A tyrosine on a helix, with a phenylalanine one turn away, marks this site on the putative trafficking protein particle complex subunit 2-like protein of Plasmodium ovale. The binder is a nanobody of 113 residues.

Target sequence: MSIMSICYLGEDDEILFFHSREENDEIASRFATYSTLNNIKKLMETNNKKGSEKRHDPYLGYVGINLSLFSSYKNYAYVIKIINFKIILTVDDSKNKYTDDILKSIFIKLHRIYADTVCNPFYEEHLGNESFLKKIKKVIETS

Starting nanobody: DVQLQASGGGSVQAGGSLRLSCVASQNILSVAIMGWYRQVPGSQRERVALIYRDNTDYAGSVEGRFTISRDNAKNSIYLQMNNLKPEDSAVYYCRADLRKAYWGQGTQVTVSS

Predicted structure:
């Protein structure tokens, strides 16, 4: 039971950072992430039709499963619409442990790590340095 | 570095078909995510179709009309575009995603009503 992958996506849906628990699945997990972007787009369009309900809540929630992996891994998304910034979590929720409140807490930690990194005056315009990866792994470990 | 050469663009009437081709300079199709993207001036680049091993994925706007395929022997991917609409007009780019992204030069598709 765990977070299987974390993906940060920038303004043009480019992958800013990707980490997968299973090293040999990294390209397959990125393909699944790209496929999930279609689901995110559809869900965001549906929410726009509903108006401004929770208009500043970046937690989008469940956005589909990865049918191409060994198990039914669930994808969850967090979106800052103004800058088109996205975080996608892929989780193994076989024991139904991850509630919306738990996932929101995880996304807030991940967003804070990103914000602290990019707002640091010594930021080198790359995610994925050792410090950033260590913080991401700590979130995975304590979740 | 990987070089990608896209071709096959052109002008067609609405309802017509075109087939785009992209040739890779290296034998990467079996291990890379290959795909087609399109861009209208002033807009962000849109993902159109992806292929990875035996799996494909399509943007909702083209699903059922476009088909991505590959030929490993020719180091090529293709995009068969059927029932073209004026909103499909764009510059189409092929992309290879491996350790980093490699982009081809664009090929213009113009669909007149």
């Amino acid at each position: 039971m765990s977070i299987m992958s974390i993906c940060y996506l920038g303004e043009d849906d480019e992958i800013l950072f990707f980490h997968s628990r299973e090293e040999n699945d990294e390209i397959a997990s990125r393909f699944a992430t790209y496929s999930t972007l279609n689901n995110i787009k559809k869900l965001m369009e549906t929410n726009n039709k509903k108006g401004s309900e929770k208009r500043h809540d970046p937690y989008l929630g469940y956005v589909g499963i990865n049918l191409s992996l060994f198990s039914s891994y669930k994808n969850y998304a967090y979106v800052i619409k103004i800058i088109n910034f996205k975080i996608i979590l892929t989780v193994d929720d076989s024991k139904n442990k991850y509630t919306d409140d738990i996932l929101k807490s995880i996304f807030i930690k991940l967003h804070r790590i990103y914000a602290d990194t990019v707002c640091n005056p010594f930021y080198e315009e790359h995610l994925g340095n050792e410090s950033f990866l260590k913080k991401i792994k700590k979130v995975i470990e304590t979740s | 570095d990987v070089q990608l050469q896209a071709s096959g663009g052109g002008s067609v009437q609405a309802g017509g078909s075109l087939r785009l081709s992209c040739v890779a300079s290296q034998n990467i199709l079996s291990v890379a995510i290959m795909g087609w993207y399109r861009q209208v001036p002033g807009s962000q680049r849109e993902r159109v179709a992806l292929i990875y091993r035996d799996n494909t994925d399509y943007a909702g706007s083209v699903e059922g009309r476009f088909t991505i395929s590959r030929d490993n022997a020719k180091n090529s991917i293709y995009l068969q575009m059927n029932n073209l609409k004026p909103e499909d007009s764009a510059v189409y780019y092929c992309r290879a995603d491996l350790r980093k992204a490699y982009w081809g030069q664009g090929t213009q598709v113009t669909v007149s009503s």

All structures and outcomes here come from computation, not experiment. Residues are numbered sequentially along each chain, not by an antibody scheme.

At the start, the binder's Ile33, Leu50 and Tyr52 cover the target helix around Phe31 and Tyr34. Beside it lies an acidic target loop running from Glu11 to Ile15.

## Positions 52 and 57

Is tyrosine 52 to phenylalanine, with aspartate 57 to asparagine, bad news for binding?

Prediction: Yes, binding suffers. In CDR2, Tyr52 lies against target Ile27, Ala28 and Phe31, while Asp57 touches target Ser35 and hydrogen-bonds to Asn38. The variant cannot be placed reliably, so the cost could come from the lost hydroxyl, the lost charge or both.

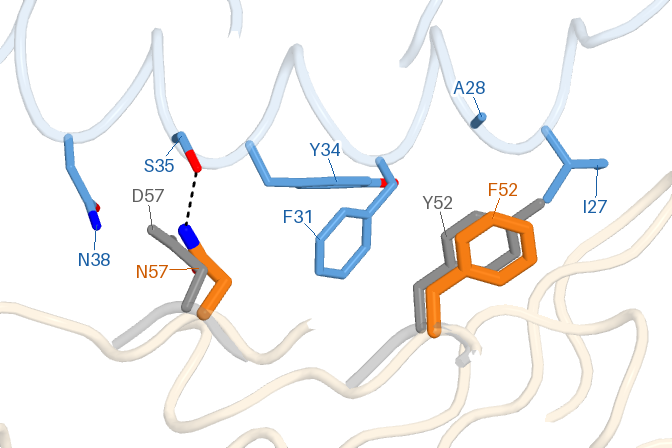
Tyrosine 52 to phenylalanine and aspartate 57 to asparagine, old side chains gray and new orange, with target residues including Phe31 and Asn38 in blue. The close-ups each come from a single predicted structure, whose polar contacts are dashed; only those that persist from model to model count as bonds in the text.

## Positions 50 and 52

Is binding enhanced by leucine 50 to glycine with tyrosine 52 to phenylalanine?

Prediction: No, it is greatly diminished. The binder's Leu50 rests on target Phe31 and Tyr34. No dependable pose emerges, but glycine, having no side chain, probably leaves a hollow beside those rings.

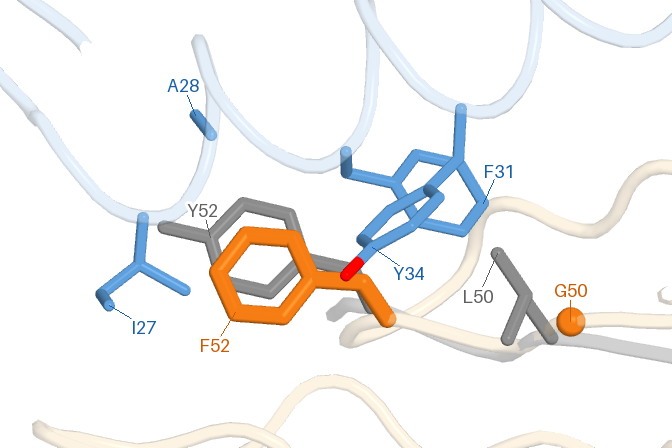
Leucine 50 to glycine and tyrosine 52 to phenylalanine, beside target Ile27, Phe31 and Tyr34.

## Positions 55 and 101

What do asparagine 55 to valine and alanine 101 to tyrosine do to affinity?

Prediction: They raise it. Val55 keeps asparagine's contact with target Phe31. In CDR3, where alanine made no lasting contact, Tyr101 meets target Glu14 and hydrogen-bonds to Tyr34 and the Ile15 backbone. The binder's Arg99 gains a salt bridge to target Glu26, though hydrogen bonds from the binder's backbone to target Arg30 and Asn38 disappear.

Tyrosine's reach is a plausible reason, but valine may also suit the nonpolar Phe31. Both replacements carry forward.

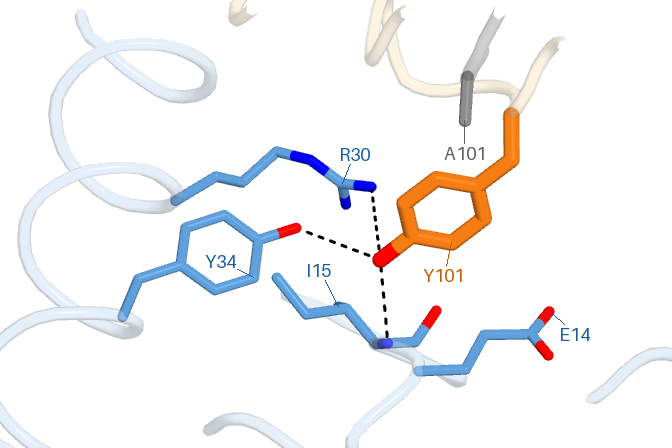
Alanine 101 to tyrosine, with target Glu14, Ile15, Arg30 and Tyr34.

## Positions 52 and 98

Good or bad for binding: tyrosine 52 to glutamine with leucine 98 to phenylalanine?

Prediction: Very bad. Glutamine removes the ring covering target Ile27, Ala28 and Phe31, while phenylalanine adds bulk where Leu98 only grazed target Ile27. Without a trustworthy pose, either could be responsible.

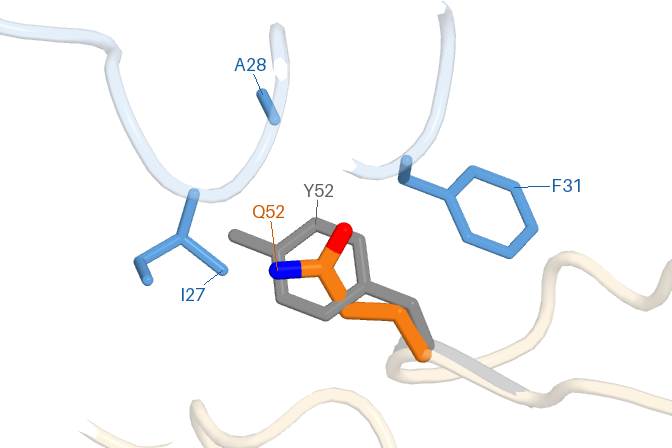
Tyrosine 52 to glutamine, overlaid on the earlier pose near target Ile27, Ala28 and Phe31.

## Positions 59 and 97

Is alanine 59 to proline, with aspartate 97 to glutamate, bad news for binding?

Prediction: No, good news: binding rises. Glu97 keeps aspartate's salt bridge to target Arg30 and hydrogen bond to Tyr34, and its longer side chain also leans on that tyrosine. Pro59 brushes target Asn38, where alanine had no stable contact. Some contacts fade, including the binder's Tyr101 hydrogen bond to target Tyr34.

Extra reach with the same charge may help, as may a backbone stiffened by proline. Both replacements stay.

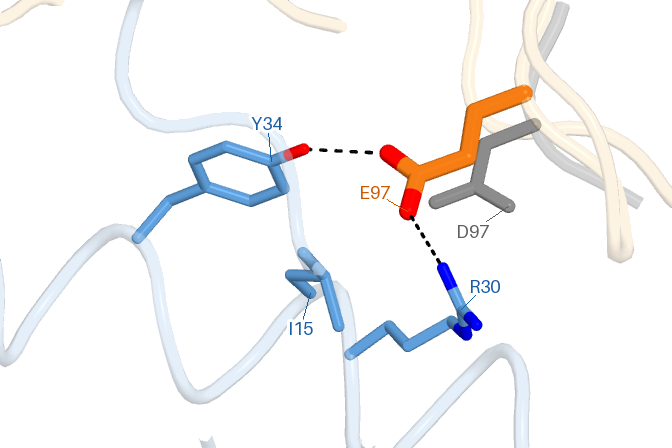
Aspartate 97 to glutamate, with target Ile15, Arg30 and Tyr34.

## Positions 50 and 55

Is binding enhanced by leucine 50 to valine with valine 55 to glycine?

Prediction: No, it is sharply diminished. Both original side chains touch target Phe31, and Leu50 also reaches target Tyr34. Shortening them probably uncovers this aromatic patch, although the variant's placement is uncertain.

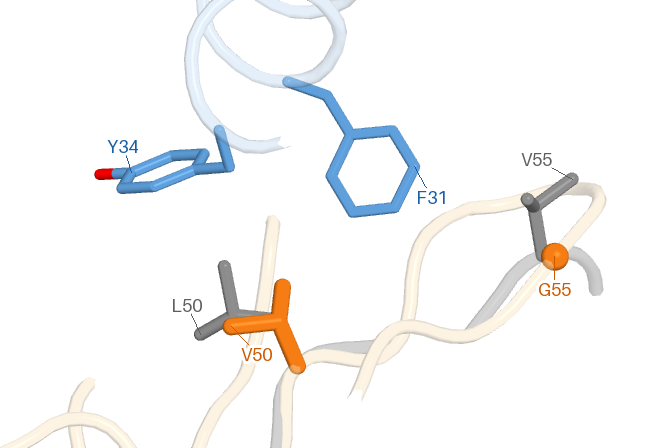
Leucine 50 to valine and valine 55 to glycine, overlaid on the earlier pose by target Phe31 and Tyr34.

## Positions 97 and 101

What do glutamate 97 to aspartate and tyrosine 101 to valine do to affinity?

Prediction: They lower it greatly. Asp97 retains the polar links to target Arg30 and Tyr34 but stops pressing against the ring. Val101 loses tyrosine's hold on target Glu14 and Ile15, and the binder's Arg99 loses its salt bridge to target Glu26. Reach appears to matter at one or both positions.

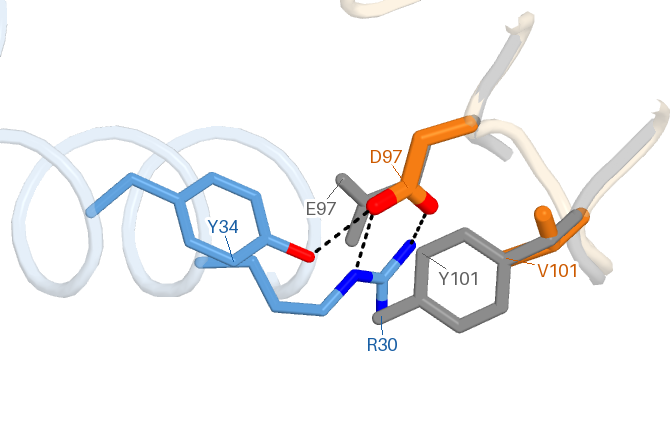
Glutamate 97 to aspartate and tyrosine 101 to valine near target Arg30 and Tyr34, with the old binder overlaid on the new pose.

## Positions 33 and 57

Good or bad for binding: isoleucine 33 to proline with aspartate 57 to isoleucine?

Prediction: Very bad. Ile33 in CDR1 sits against target Ile27, Arg30 and Phe31, and proline may distort the backbone there. Isoleucine cannot make Asp57's hydrogen bond to target Asn38. No reliable structure is available to test either explanation.

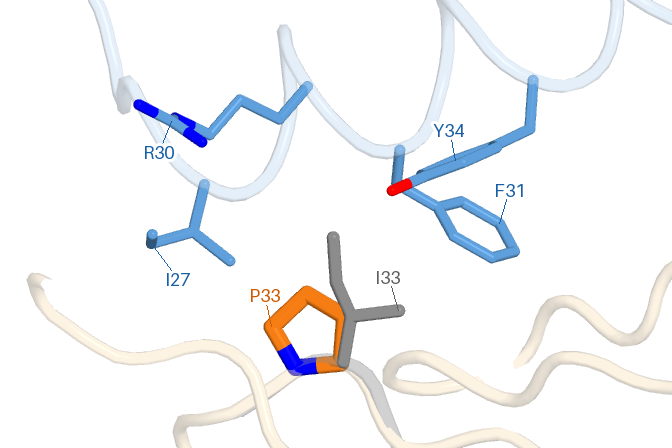
Isoleucine 33 to proline, overlaid on the earlier pose among target Ile27, Arg30, Phe31 and Tyr34.

## Positions 31 and 57

Is valine 31 to leucine, with aspartate 57 to tyrosine, bad news for binding?

Prediction: No, binding improves. Asp57 touched target Phe31 and hydrogen-bonded to Asn38. Tyr57 keeps such a bond while spreading across target Phe31, Tyr34, Ser35 and Asn38. The binder's framework Arg47 shifts from target Asn38 to the Asp13 backbone and a salt bridge with Glu14. Binder residues Leu50 and Arg99 let go of target Phe31 and Glu26, respectively.

The binder's residue 31 only skims target Ile27 either way, so tyrosine's broad ring seems the likelier contributor, though it is not tested alone. Both replacements join the best design so far.

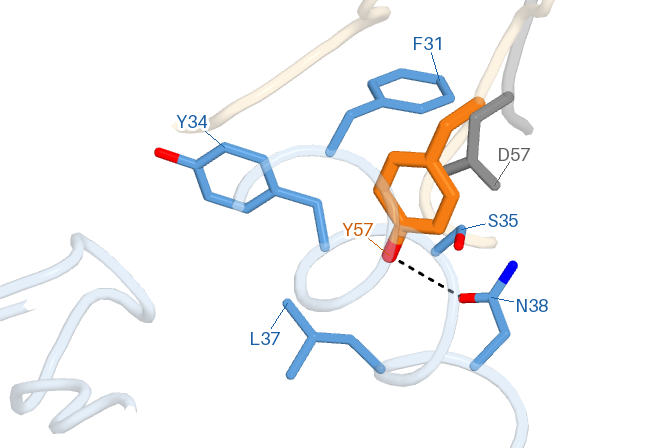
Aspartate 57 to tyrosine, with target Phe31, Tyr34, Ser35 and Asn38.

## Positions 31 and 57 again

Is binding enhanced by leucine 31 to valine with tyrosine 57 to arginine?

Prediction: No, it is much diminished. The variant finds no convincing pose. Since valine served at binder position 31 in earlier designs, suspicion falls on arginine, a flexible, charged substitute for a ring lying against target Phe31 and Tyr34.

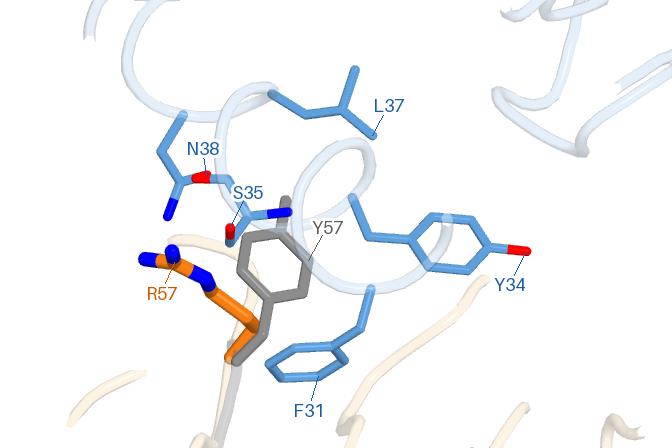
Tyrosine 57 to arginine, overlaid on the earlier pose beside target Phe31, Tyr34 and Asn38.

## Positions 50 and 57

What do leucine 50 to asparagine and tyrosine 57 to leucine do to affinity?

Prediction: They lower it steeply. Polar Asn50 gives up leucine's contact with target Tyr34 and hardly reaches Phe31. Leu57 still covers target Phe31, Tyr34 and Ser35 but loses Asn38, and the binder's Arg47 leaves the acidic loop. Position 50 may need a nonpolar group, and position 57 one that can hydrogen-bond.

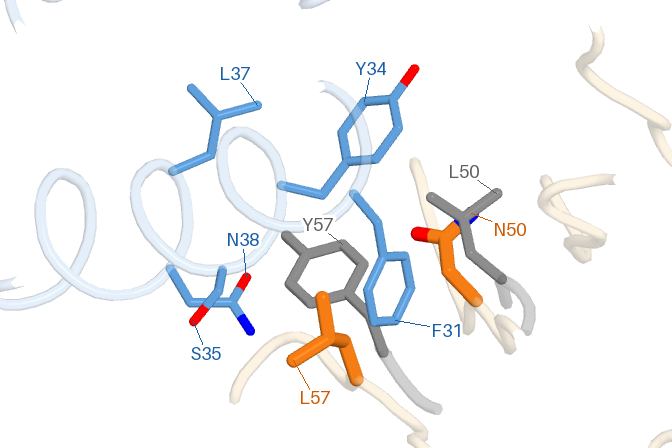
Leucine 50 to asparagine and tyrosine 57 to leucine, with target Phe31, Tyr34 and Asn38.

## Positions 57 and 101

Good or bad for binding: tyrosine 57 to aspartate with tyrosine 101 to isoleucine?

Prediction: Very bad. Asp57 hydrogen-bonds to target Ser35 and Asn38 but no longer covers Tyr34. Tyr101, by now hydrogen-bonded to target Arg30, gives way to an isoleucine with no persistent contact. The binder's Arg47 and Arg95 both lose salt bridges to target Glu14, suggesting that the cost spreads beyond the replaced rings.

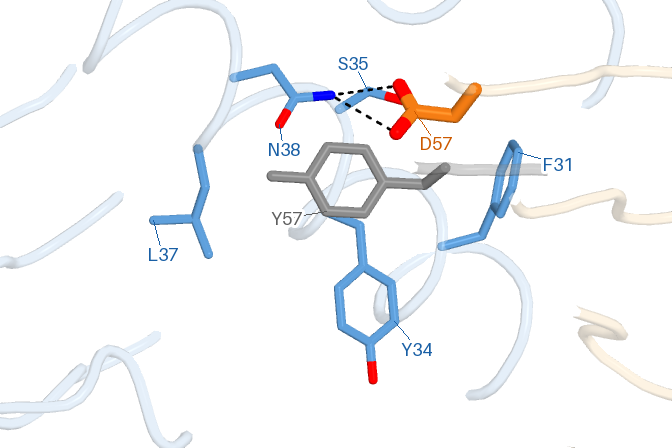
Tyrosine 57 to aspartate, with target Phe31, Tyr34, Ser35 and Asn38.

## Positions 51 and 56

Is isoleucine 51 to tyrosine, with threonine 56 to tryptophan, bad news for binding?

Prediction: Yes, binding suffers. Both original residues merely graze target Phe31. Tyr51 does no more, and Trp56 makes no consistent contact. The binder's Tyr58 loses its backbone hydrogen bond to target Asn38, perhaps because the bulk shifts CDR2, but contacts also form elsewhere, leaving the cause unclear.

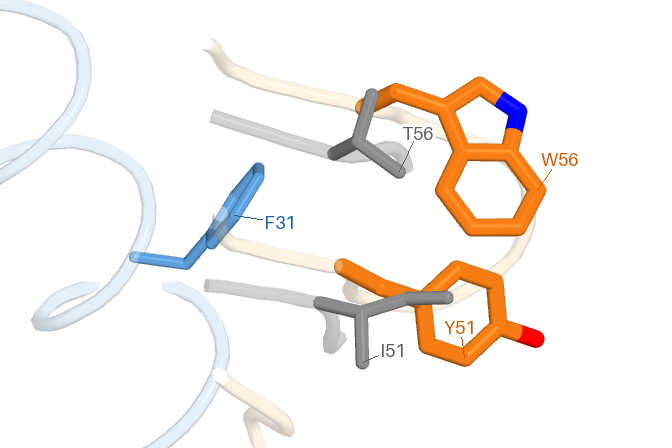
Isoleucine 51 to tyrosine and threonine 56 to tryptophan, near target Phe31.

## Positions 50 and 56

Is binding enhanced by leucine 50 to phenylalanine with threonine 56 to isoleucine?

Prediction: No, it is greatly diminished. Leu50 fits against target Tyr34, whereas Thr56 is peripheral. A rigid ring at position 50 may crowd the interface, but the pose is too uncertain to tell.

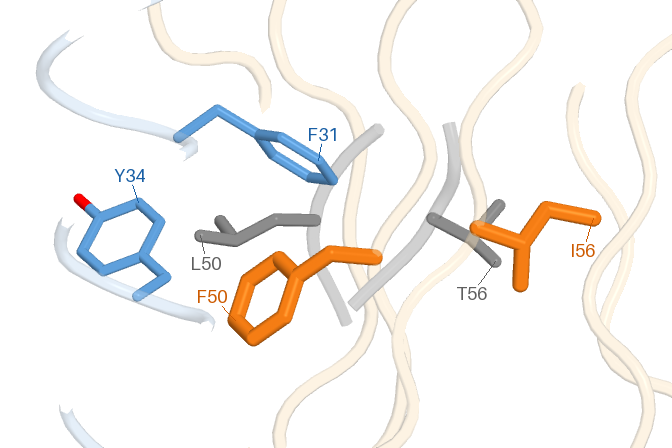
Leucine 50 to phenylalanine and threonine 56 to isoleucine, near target Phe31 and Tyr34.

## Positions 50 and 97

What do leucine 50 to phenylalanine and glutamate 97 to tyrosine do to affinity?

Prediction: They lower it sharply. Neutral tyrosine cannot replace Glu97's salt bridge to target Arg30, and Phe50 may again crowd target Tyr34. Both are inferences, as no credible pose results.

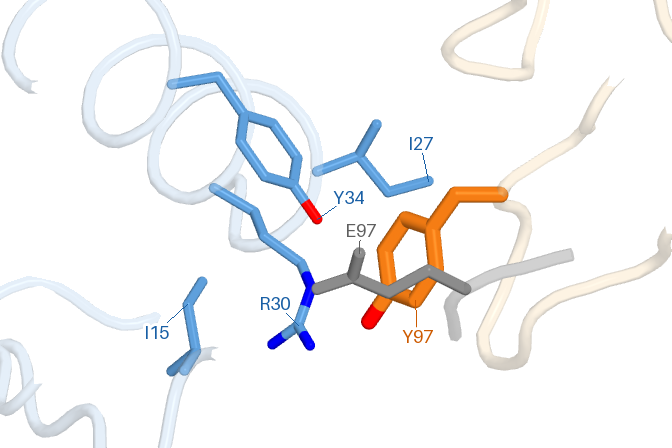
Glutamate 97 to tyrosine, with target Ile15, Ile27, Arg30 and Tyr34.

## What the target wants

The best design overall combines valine 31 to leucine, asparagine 55 to valine, aspartate 57 to tyrosine, alanine 59 to proline, aspartate 97 to glutamate and alanine 101 to tyrosine. It is predicted to bind far better than the start, with a confidently modelled interface.

Final nanobody: DVQLQASGGGSVQAGGSLRLSCVASQNILSLAIMGWYRQVPGSQRERVALIYRDVTYYPGSVEGRFTISRDNAKNSIYLQMNNLKPEDSAVYYCRAELRKYYWGQGTQVTVSS

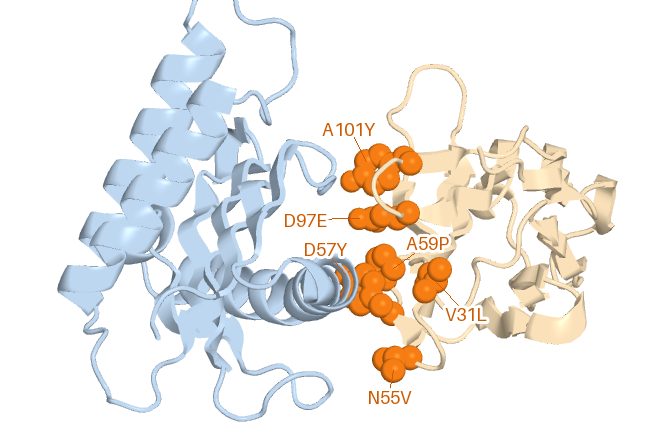
The final complex, target pale blue and binder pale orange, with side chains that differ from the start as orange spheres.

The predictions favor nonpolar and aromatic cover for the target helix around Phe31 and Tyr34, supplied by the binder's Ile33, Leu50, Tyr52 and Val55. At position 57 they favor tyrosine, which adds cover while hydrogen-bonding to target Asn38. Around this core they favor long polar side chains: the binder's Glu97 and Tyr101 for target Arg30, and its Arg47 and Arg95 for target Glu14.

Because replacements come in pairs, individual warnings are tentative. The predictions disfavor smaller, polar or aromatic substitutes for Leu50, replacing the tyrosines at 52, 57 or 101, shortening or neutralizing Glu97, proline at 33, and bulky rings at 51 and 56.